# Designing a minibinder for the sheet face of a thioesterase domain

The surface this binder covers is a patch of strands and bordering loops on a thioesterase domain-containing protein from Alphaproteobacteria. Hydrophobic side chains lie there among polar and charged ones, facing three strands and a loop of the 87-residue minibinder.

Target sequence: MSSNSATNPLFPITQGNVEQVFDYIFAPWVKELGFKDFTVSEGYCSVILPLSNKVKFVTGSMCGQAIMAGVDTASGLASGTTERIGKGTVYQHTHFLSPAANDDYLFKAIVKSFRSSRAYVECDVASVRTMELVARGVSEFAY

Starting binder: DRVTIEVQLVRERGNRSNFGIVAKEDGELIRATMTVELDADGKLVKSEPPQFRPSSDGEPPSPELLERRAERFLAAVREEVERRRRQ

Structure prediction before any mutation:
Amino acid sequence: MSSNSATNPLFPITQGNVEQVFDYIFAPWVKELGFKDFTVSEGYCSVILPLSNKVKFVTGSMCGQAIMAGVDTASGLASGTTERIGKGTVYQHTHFLSPAANDDYLFKAIVKSFRSSRAYVECDVASVRTMELVARGVSEFAY
Amino acid sequence: DRVTIEVQLVRERGNRSNFGIVAKEDGELIRATMTVELDADGKLVKSEPPQFRPSSDGEPPSPELLERRAERFLAAVREEVERRRRQ
């Protein structure tokens, strides 16, 4: 098996390779959270994080750490939908608008700007059941 | 038979616009993307079939259901294109 410099099988991230890229790039604990149903196109990623014992507070709400992880995961995948090699998160600001109670959550990330060495990404976090927004992230990713 | 459709512009390039679609149909979450062509006045003149990502928990939808969803999603995208034109 030969790896030629003409292609990089990890980038761009596409609908056809997103699950393999996720499995290859991300840390084991992120993969254990249970992200599923990846949808990808250029500058876009959506993914679902189901509620589980791994991600909830004692109150039953999805914890903020899981929300921040979902923002980073979806935003990172969206930023990687270009041929440039992603080098990781430079900045994330997550605004928690309301408790993420008792539901699965949909993360929708859109790259607002592909710059030479950075991507600027916004990510909405919404209840799968009601489609109500519970959090919003702003991130920058390096190339 | 409750249907809600959220349409969000993802990207514009030349005369082509790509939209992200999130819909709830009878409790099922449906996600898709759709690319359309606009004329010089911003009117929708052509669409490509939506690219669906159905829920992993359900049976694959029938071709008839996919066609009905595609018609519904095109209508929603056309309405969003028109809303943006009135801006």
């Amino acid at each position: 098996m030969s790896s030629n410099s003409a292609t990089n099988p990890l980038f761009p991230i596409t609908q056809g390779n997103v699950e393999q890229v996720f499995d290859y790039i991300f840390a084991p604990w992120v993969k254990e959270l249970g992200f599923k149903d990846f949808t990808v196109s250029e500058g876009y990623c959506s993914v679902i994080l189901p509620l589980s014992n791994k991600v909830k507070f004692v109150t039953g709400s999805m914890c903020g750490q899981a929300i921040m992880a979902g923002v980073d995961t979806a935003s990172g995948l969206a930023s990687g939908t270009t041929e440039r090699i992603g080098k990781g998160t430079v900045y994330q600001h997550t605004h928690f608008l309301s408790p993420a109670a008792n539901d699965d959550y949909l993360f929708k990330a859109i790259v607002k700007s592909f710059r030479s060495s950075r991507a600027y990404v916004e990510c909405d976090v919404a209840s799968v059941r009601t489609m109500e927004l519970v959090a919003r992230g702003v991130s920058e990713f390096a190339y | 038979d409750r249907v809600t459709i959220e349409v969000q512009l993802v990207r514009e390039r030349g005369n082509r616009s790509n939209f992200g679609i999130v819909a709830k149909e009878d409790g099922e979450l449906i996600r898709a993307t759709m690319t359309v062509e606009l004329d010089a006045d911003g009117k929708l003149v052509k669409s490509e079939p939506p690219q669906f990502r159905p829920s992993s928990d359900g049976e694959p939808p029938s071709p008839e259901l996919l066609e009905r969803r595609a018609e519904r999603f095109l209508a929603a995208v056309r309405e969003e294109v028109e809303r943006r034109r009135r801006q």

All structures and outcomes here are computed, so even plausible binding effects remain unmeasured predictions. Each step edits the incumbent, the best binder so far, and is judged against it.

## Polar contacts across the sheet

Q: Step 1 changes glutamate 6 to arginine and serine 56 to asparagine. First-strand Glu6 forms a salt bridge with target Lys108 and touches Met131; loop residue Ser56 hydrogen-bonds to target Asp37. Is this an upgrade?

A: No, it's a large predicted downgrade, and no reliable pose emerges. Arginine may repel target Lys108, though the loop edit could also contribute.

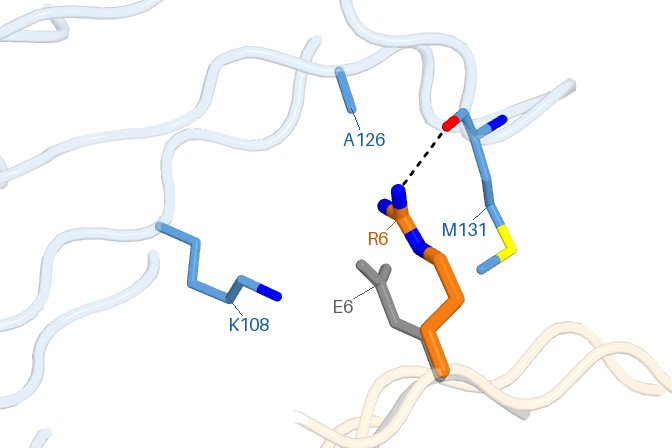
Glutamate 6 to arginine near target Lys108 and Met131, with the old side chain gray, the new one orange and target residues blue. Throughout, dashed lines are the polar contacts of just the one model drawn; the text goes by what most predictions agree on, which may be fewer bonds.

Q: Step 2 changes glutamine 8 to valine and arginine 31 to tyrosine. First-strand Gln8 rests against target Ile110; third-strand Arg31 hydrogen-bonds to target Asp37, Thr39 and Ser46. Would ordering this give me a better binder?

A: No, a far worse one is predicted, with no trustworthy placement. Tyrosine probably cannot reproduce arginine's spread of hydrogen bonds, but valine's share is unknown.

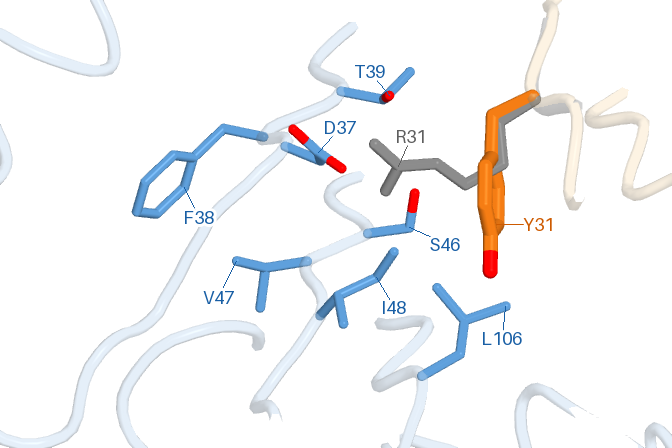
Arginine 31 to tyrosine, laid onto the earlier pose, near target Asp37, Thr39 and Ser46.

Q: Step 3 changes arginine 11 to lysine and lysine 24 to arginine. First-strand Arg11 pairs with target Glu42; second-strand Lys24 bonds to the backbone of target Val128 and touches Arg129 and Met131. Does this undermine what the incumbent does well?

A: Yes, severely, in the prediction. The binder's position becomes uncertain, leaving no contacts to explain why. Both edits preserve charge, so shape may matter.

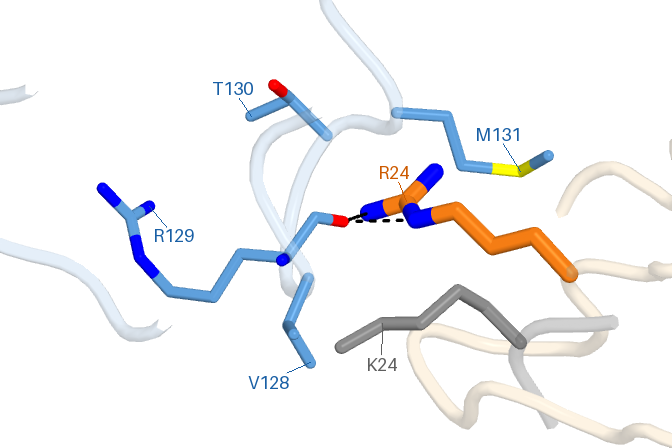
Lysine 24 to arginine beside the target loop from Val128 to Met131.

## Around target Tyr44 and the Met131 loop

Q: Step 4 changes glycine 20 to alanine and lysine 24 to leucine, both in the second strand. Gly20 only grazes target Tyr44, while Lys24 bonds to the target's Val128 backbone. Could you help me understand the effect on recognition?

A: Predicted recognition improves greatly, making this the incumbent. Ala20 settles against target Tyr44, and Leu24 gives up the hydrogen bond to lie along target Arg129, Thr130 and Met131. Added nonpolar contact plausibly helps, though neither edit is tested alone.

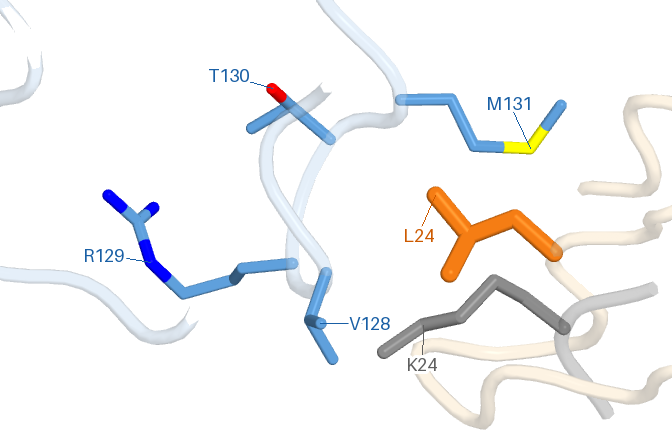
Lysine 24 to leucine beside target Arg129, Thr130 and Met131.

Q: Step 5 changes valine 10 to threonine and leucine 24 to lysine. First-strand Val10 touches target Gly43 and Tyr44; Leu24 lines the target's Met131 loop. Is this an upgrade?

A: No, it's a predicted sideways move, and the incumbent stays. Thr10 meets target Tyr44 and Ile110, and Lys24 regains its backbone bond. Restoring lysine at no net cost hints that Ala20 matters in step 4, although threonine clouds the comparison.

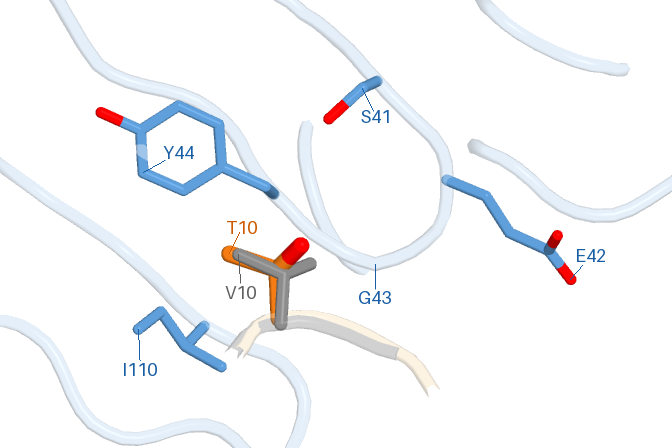
Valine 10 to threonine near target Gly43, Tyr44 and Ile110.

Q: Step 6 changes glutamine 8 to glycine. In this incumbent, Gln8 hydrogen-bonds to target Lys108 and touches Ile110. Would ordering it give me a better binder?

A: No, an equivalent one is expected, so it is not kept. Gly8 makes no lasting contact, while binder Leu29 and Arg31 pick up target Leu106 and Ile48, respectively. Glutamine may contribute little, or these gains may compensate.

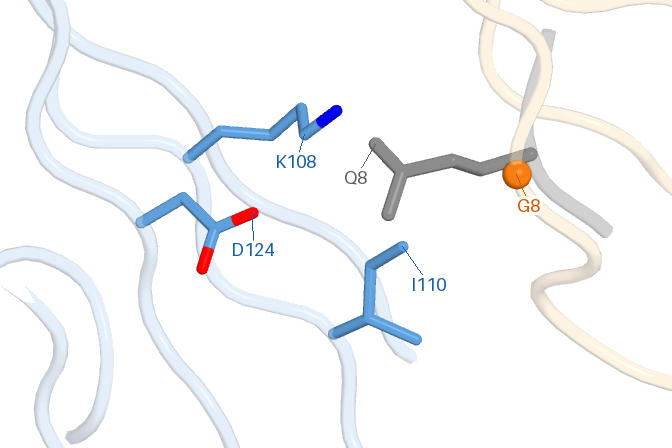
Glutamine 8 to glycine near target Lys108 and Ile110.

Q: Step 7 changes leucine 24 to tryptophan and arginine 31 to serine. Leu24 touches target Arg129 through Met131; Arg31 engages target Asp37, Thr39, Ser46 and Leu106. Does this undermine the incumbent's strengths?

A: Yes, it weakens predicted binding. Trp24 touches target Val128 and Arg129 but leaves Thr130 and Met131. Ser31 still bonds to target Thr39 and Ser46 but loses Asp37 and Leu106. Either a bulky ring or a shortened reach could be responsible.

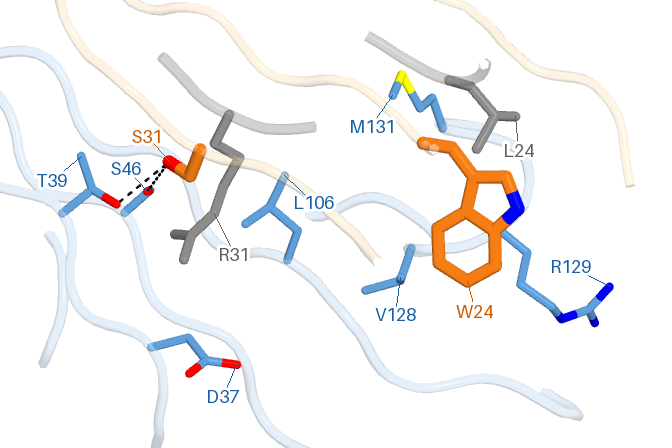
Arginine 31 to serine and leucine 24 to tryptophan, with target Asp37, Thr39, Ser46, Arg129 and Met131.

## The binder's first strand and its neighbours

Q: Step 8 changes threonine 4 to lysine and threonine 33 to valine. First-strand Thr4 touches target Met131, and third-strand Thr33 touches target Tyr44. What happens to recognition?

A: Modelled recognition improves, and both edits carry forward. Lys4 keeps its contact and adds a hydrogen bond to the target's Thr130 backbone; Val33 stays against target Tyr44. Lysine's reach, valine's nonpolar surface or both may account for the gain.

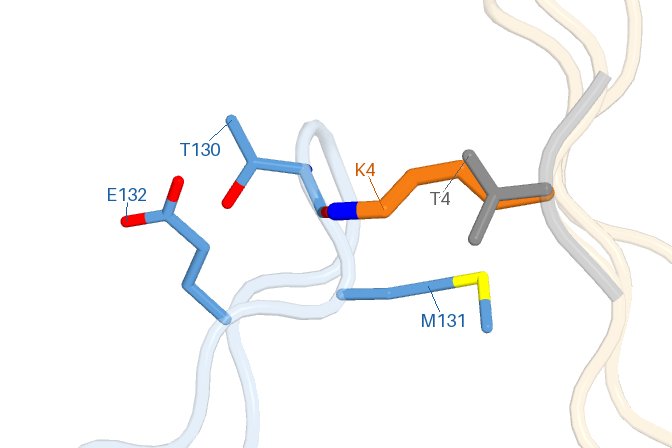
Threonine 4 to lysine near target Thr130, Met131 and Glu132.

Q: Step 9 changes valine 10 to alanine. Val10 now lies against target Gly43, Tyr44 and Ile110. Is this an upgrade?

A: No, the prediction is a sideways move, and valine stays. Ala10 merely brushes those residues, while binder Arg13 and Val33 gain contacts nearby. As with threonine, the position seems to tolerate another small side chain.

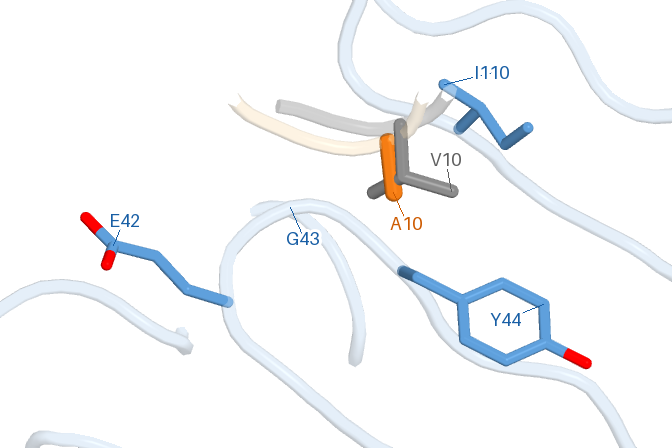
Valine 10 to alanine near target Gly43, Tyr44 and Ile110.

Q: Step 10 changes arginine 53 to methionine. From the binder's loop, Arg53 touches target Gln15 and Thr39 and hydrogen-bonds to the Val40 backbone. Would ordering this give me a better binder?

A: No, a worse one is predicted. Met53 retains only target Thr39. Its side chain cannot donate a hydrogen bond, which suggests that this spot needs a polar tip as well as length.

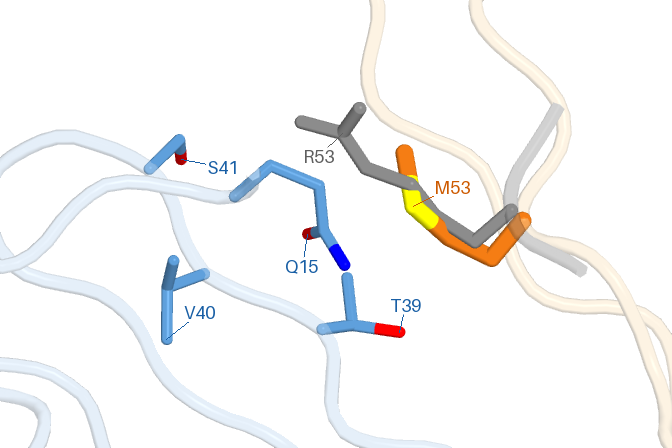
Arginine 53 to methionine near target Gln15, Thr39 and Val40.

Q: Step 11 changes glutamine 8 to aspartate. Gln8 hydrogen-bonds to target Lys108 and leans on Ile110. Does this undermine what the incumbent does well?

A: No, it builds on it in the prediction and becomes the incumbent. Asp8 keeps target Ile110 and forms a salt bridge with Lys108. Since glycine roughly matches glutamine here, the negative charge is the likely advantage.

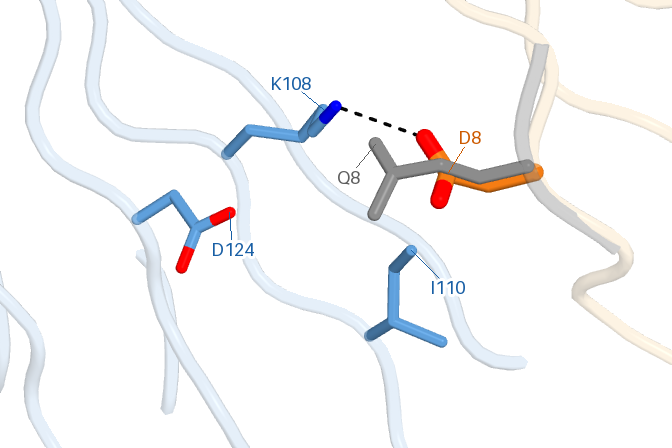
Glutamine 8 to aspartate near target Lys108 and Ile110.

Q: Step 12 changes leucine 9 to proline and arginine 11 to serine. First-strand Leu9 skims target Ile110; Arg11 forms a salt bridge with target Glu42 and touches Phe114. How is recognition affected?

A: Computed recognition looks essentially the same, and neither edit is kept. Pro9 remains peripheral, and Ser11 touches target Glu42 without a salt bridge. That bridge may be dispensable while binder Arg13 supplies another.

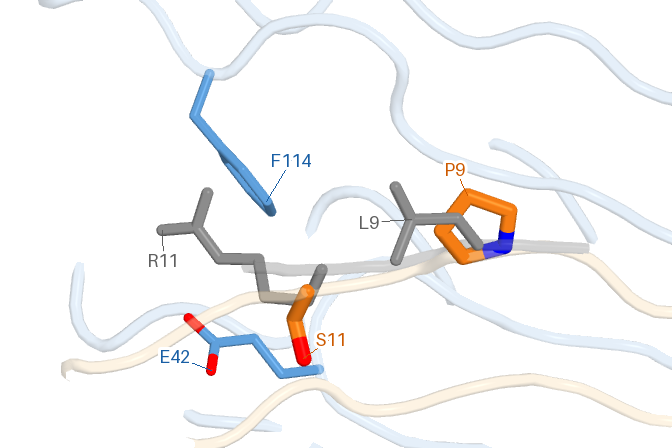
Arginine 11 to serine and leucine 9 to proline, with target Glu42 and Phe114.

Q: Step 13 changes glutamate 6 to glutamine. Glu6 pairs with target Lys108 and touches Met131. Is this an upgrade?

A: No, it's a modelled sideways move, so glutamate stays. Gln6 hydrogen-bonds to target Lys108 and still touches Met131. A neutral partner may suffice now that binder Asp8 offers a negative charge.

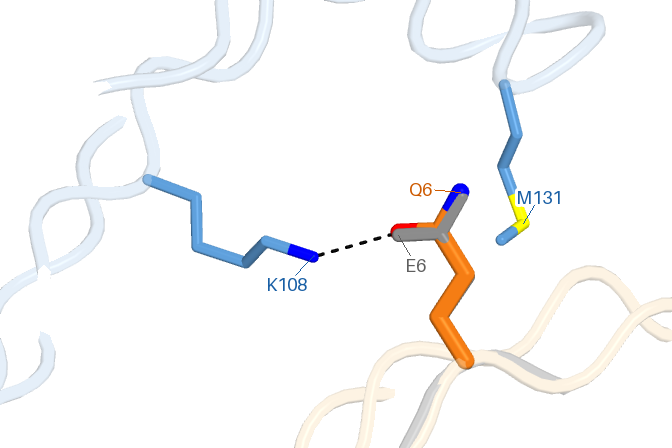
Glutamate 6 to glutamine near target Lys108 and Met131.

## The flanks at target Met131 and Asp37

Q: Step 14 changes leucine 24 to isoleucine. Leu24 lies along target Arg129, Thr130 and Met131. Would ordering it give me a better binder?

A: No, an equivalent one is predicted, and leucine remains. Ile24 touches the same residues, so this loop apparently accepts either branching pattern.

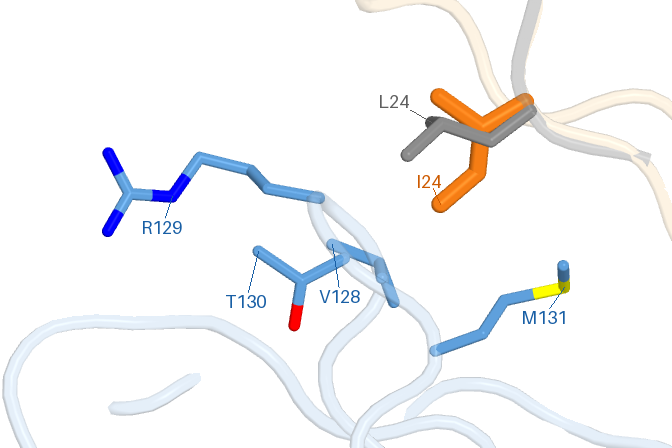
Leucine 24 to isoleucine beside target Arg129, Thr130 and Met131.

Q: Step 15 changes arginine 13 to glutamine and serine 56 to tyrosine. First-strand Arg13 forms a salt bridge with target Glu42; Ser56 bonds to target Asp37 through both backbone and side chain. Does this undermine the incumbent?

A: Yes, predicted binding falls. Gln13 scarcely reaches target Glu42, and Tyr56 has no stable partner. Both sites lose polar contacts, and either loss could explain the decline.

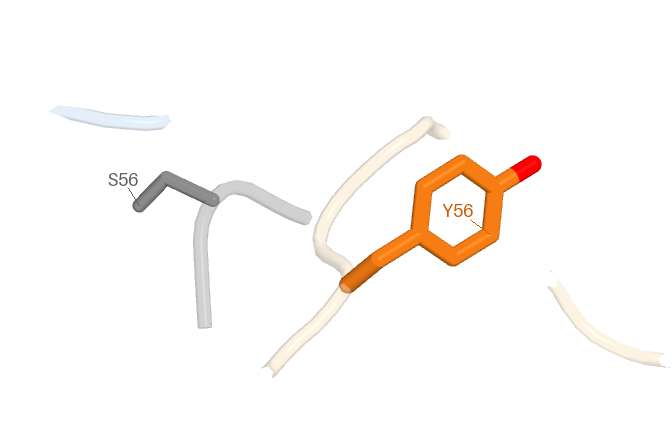
Serine 56 to tyrosine, with the old binder laid onto the new pose and no target residue close enough to draw.

Q: Step 16 changes arginine 31 to tyrosine and serine 56 to lysine. Both old residues hydrogen-bond to target Asp37, and Arg31 also bonds to target Thr39 and Ser46. Could you explain the effect on recognition?

A: Recognition suffers in the prediction. Tyr31 bonds to target Asp37 but loses Thr39 and Ser46, while Lys56 leaves Asp37 for a salt bridge with target Glu19. The new pairing probably cannot replace the original hydrogen-bond network.

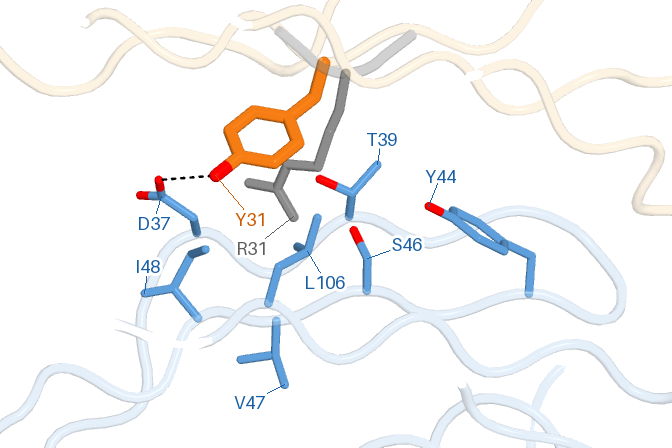
Arginine 31 to tyrosine near target Asp37, Thr39 and Ser46.

Q: Step 17 changes leucine 29 to methionine. Third-strand Leu29 nestles against target Leu106, Val128 and Met131. Is this an upgrade?

A: No, a sideways move is expected, and the incumbent stands. Met29 keeps target Leu106 and Val128 but loses Met131. Either nonpolar side chain seems adequate for this hydrophobic patch.

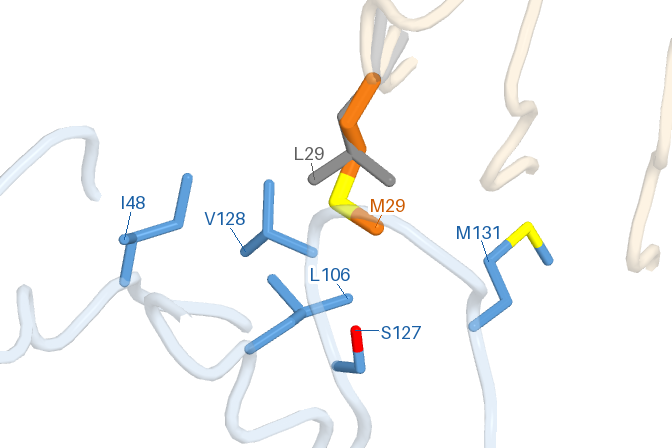
Leucine 29 to methionine near target Leu106, Val128 and Met131.

Q: Step 18 changes glutamate 6 to proline and aspartate 8 to proline. Both acids pair with target Lys108, and they touch target Met131 and Ile110, respectively. Would ordering this give me a better binder?

A: No, a much worse one is predicted, without a dependable pose. Proline lacks both the charge and a backbone amide hydrogen, so the edits may distort the strand besides removing its salt bridges.

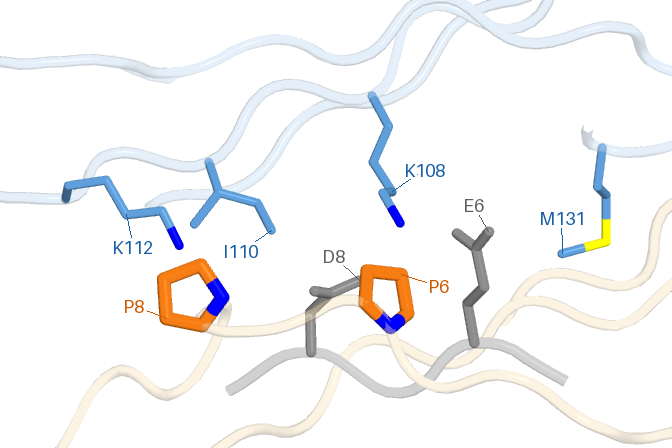
Aspartate 8 to proline and glutamate 6 to proline, laid onto the earlier pose, near target Lys108, Ile110 and Met131.

Q: Step 19 changes aspartate 8 to alanine and leucine 24 to arginine. Asp8 engages target Lys108 and Ile110; Leu24 lines target Arg129 through Met131. Does this undermine the incumbent's strengths?

A: Yes, modelled binding weakens. Ala8 loses the salt bridge and hardly meets target Ile110. Arg24 bonds to the target's Val128 and Arg129 backbones, but binder Val22 and Leu29 lose target Met131. The missing acid is a likely cause, though arginine may contribute.

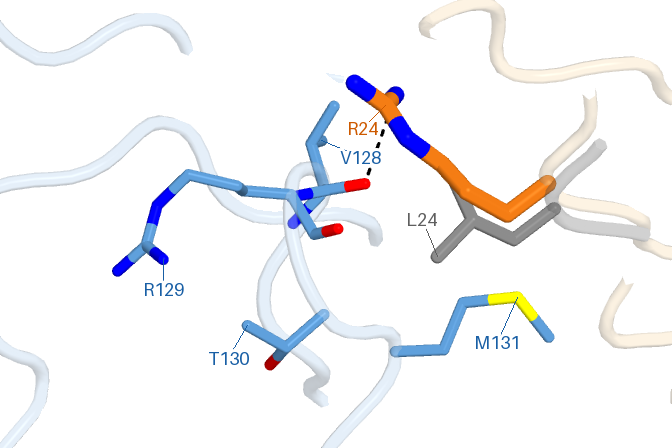
Leucine 24 to arginine beside target Val128, Arg129 and Met131.

## The whole interface

The best design is the incumbent from step 11, carrying Lys4, Asp8, Ala20, Leu24 and Val33. It is predicted to bind far better than the start, with a confidently modelled interface.

Final binder: DRVKIEVDLVRERGNRSNFAIVALEDGELIRAVMTVELDADGKLVKSEPPQFRPSSDGEPPSPELLERRAERFLAAVREEVERRRRQ

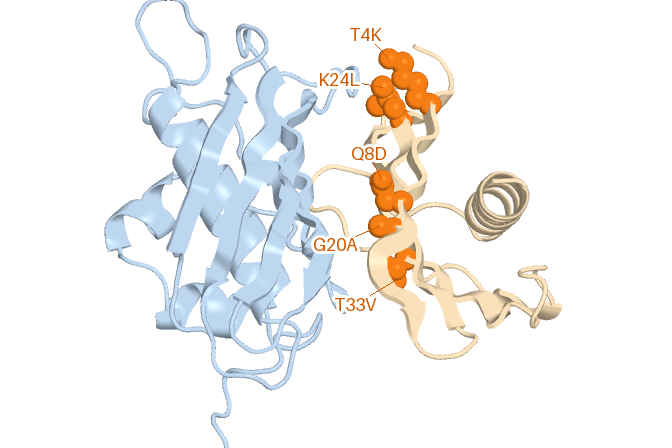
The final complex, with the target pale blue, the binder pale orange and side chains that differ from the start shown as orange spheres.

The predictions favor acidic partners for target Lys108. Aspartate at binder position 8 is the one gain traced to a single edit, and with it present, position 6 accepts glutamate or glutamine.

They also favor compact nonpolar residues against target Tyr44, namely Ala20 and Val33, although each arrives with another edit. Around the target's Met131 loop, the preferred binder offers Lys4 to the backbone, along with Val22, leucine or isoleucine at 24, and leucine or methionine at 29.

Toward target Asp37 through Ser46, the predictions favor keeping the binder's long hydrogen-bond donors Arg31 and Arg53, its small Ser56, and Arg13 opposite target Glu42. Binder positions 9, 10 and 11 look more forgiving.

The clearest thing to avoid is a nonpolar replacement such as methionine at 53. On evidence from paired edits only, the predictions also disfavor arginine at 6, prolines at 6 and 8, arginine or tryptophan at 24, tyrosine or serine at 31, and larger side chains at 56.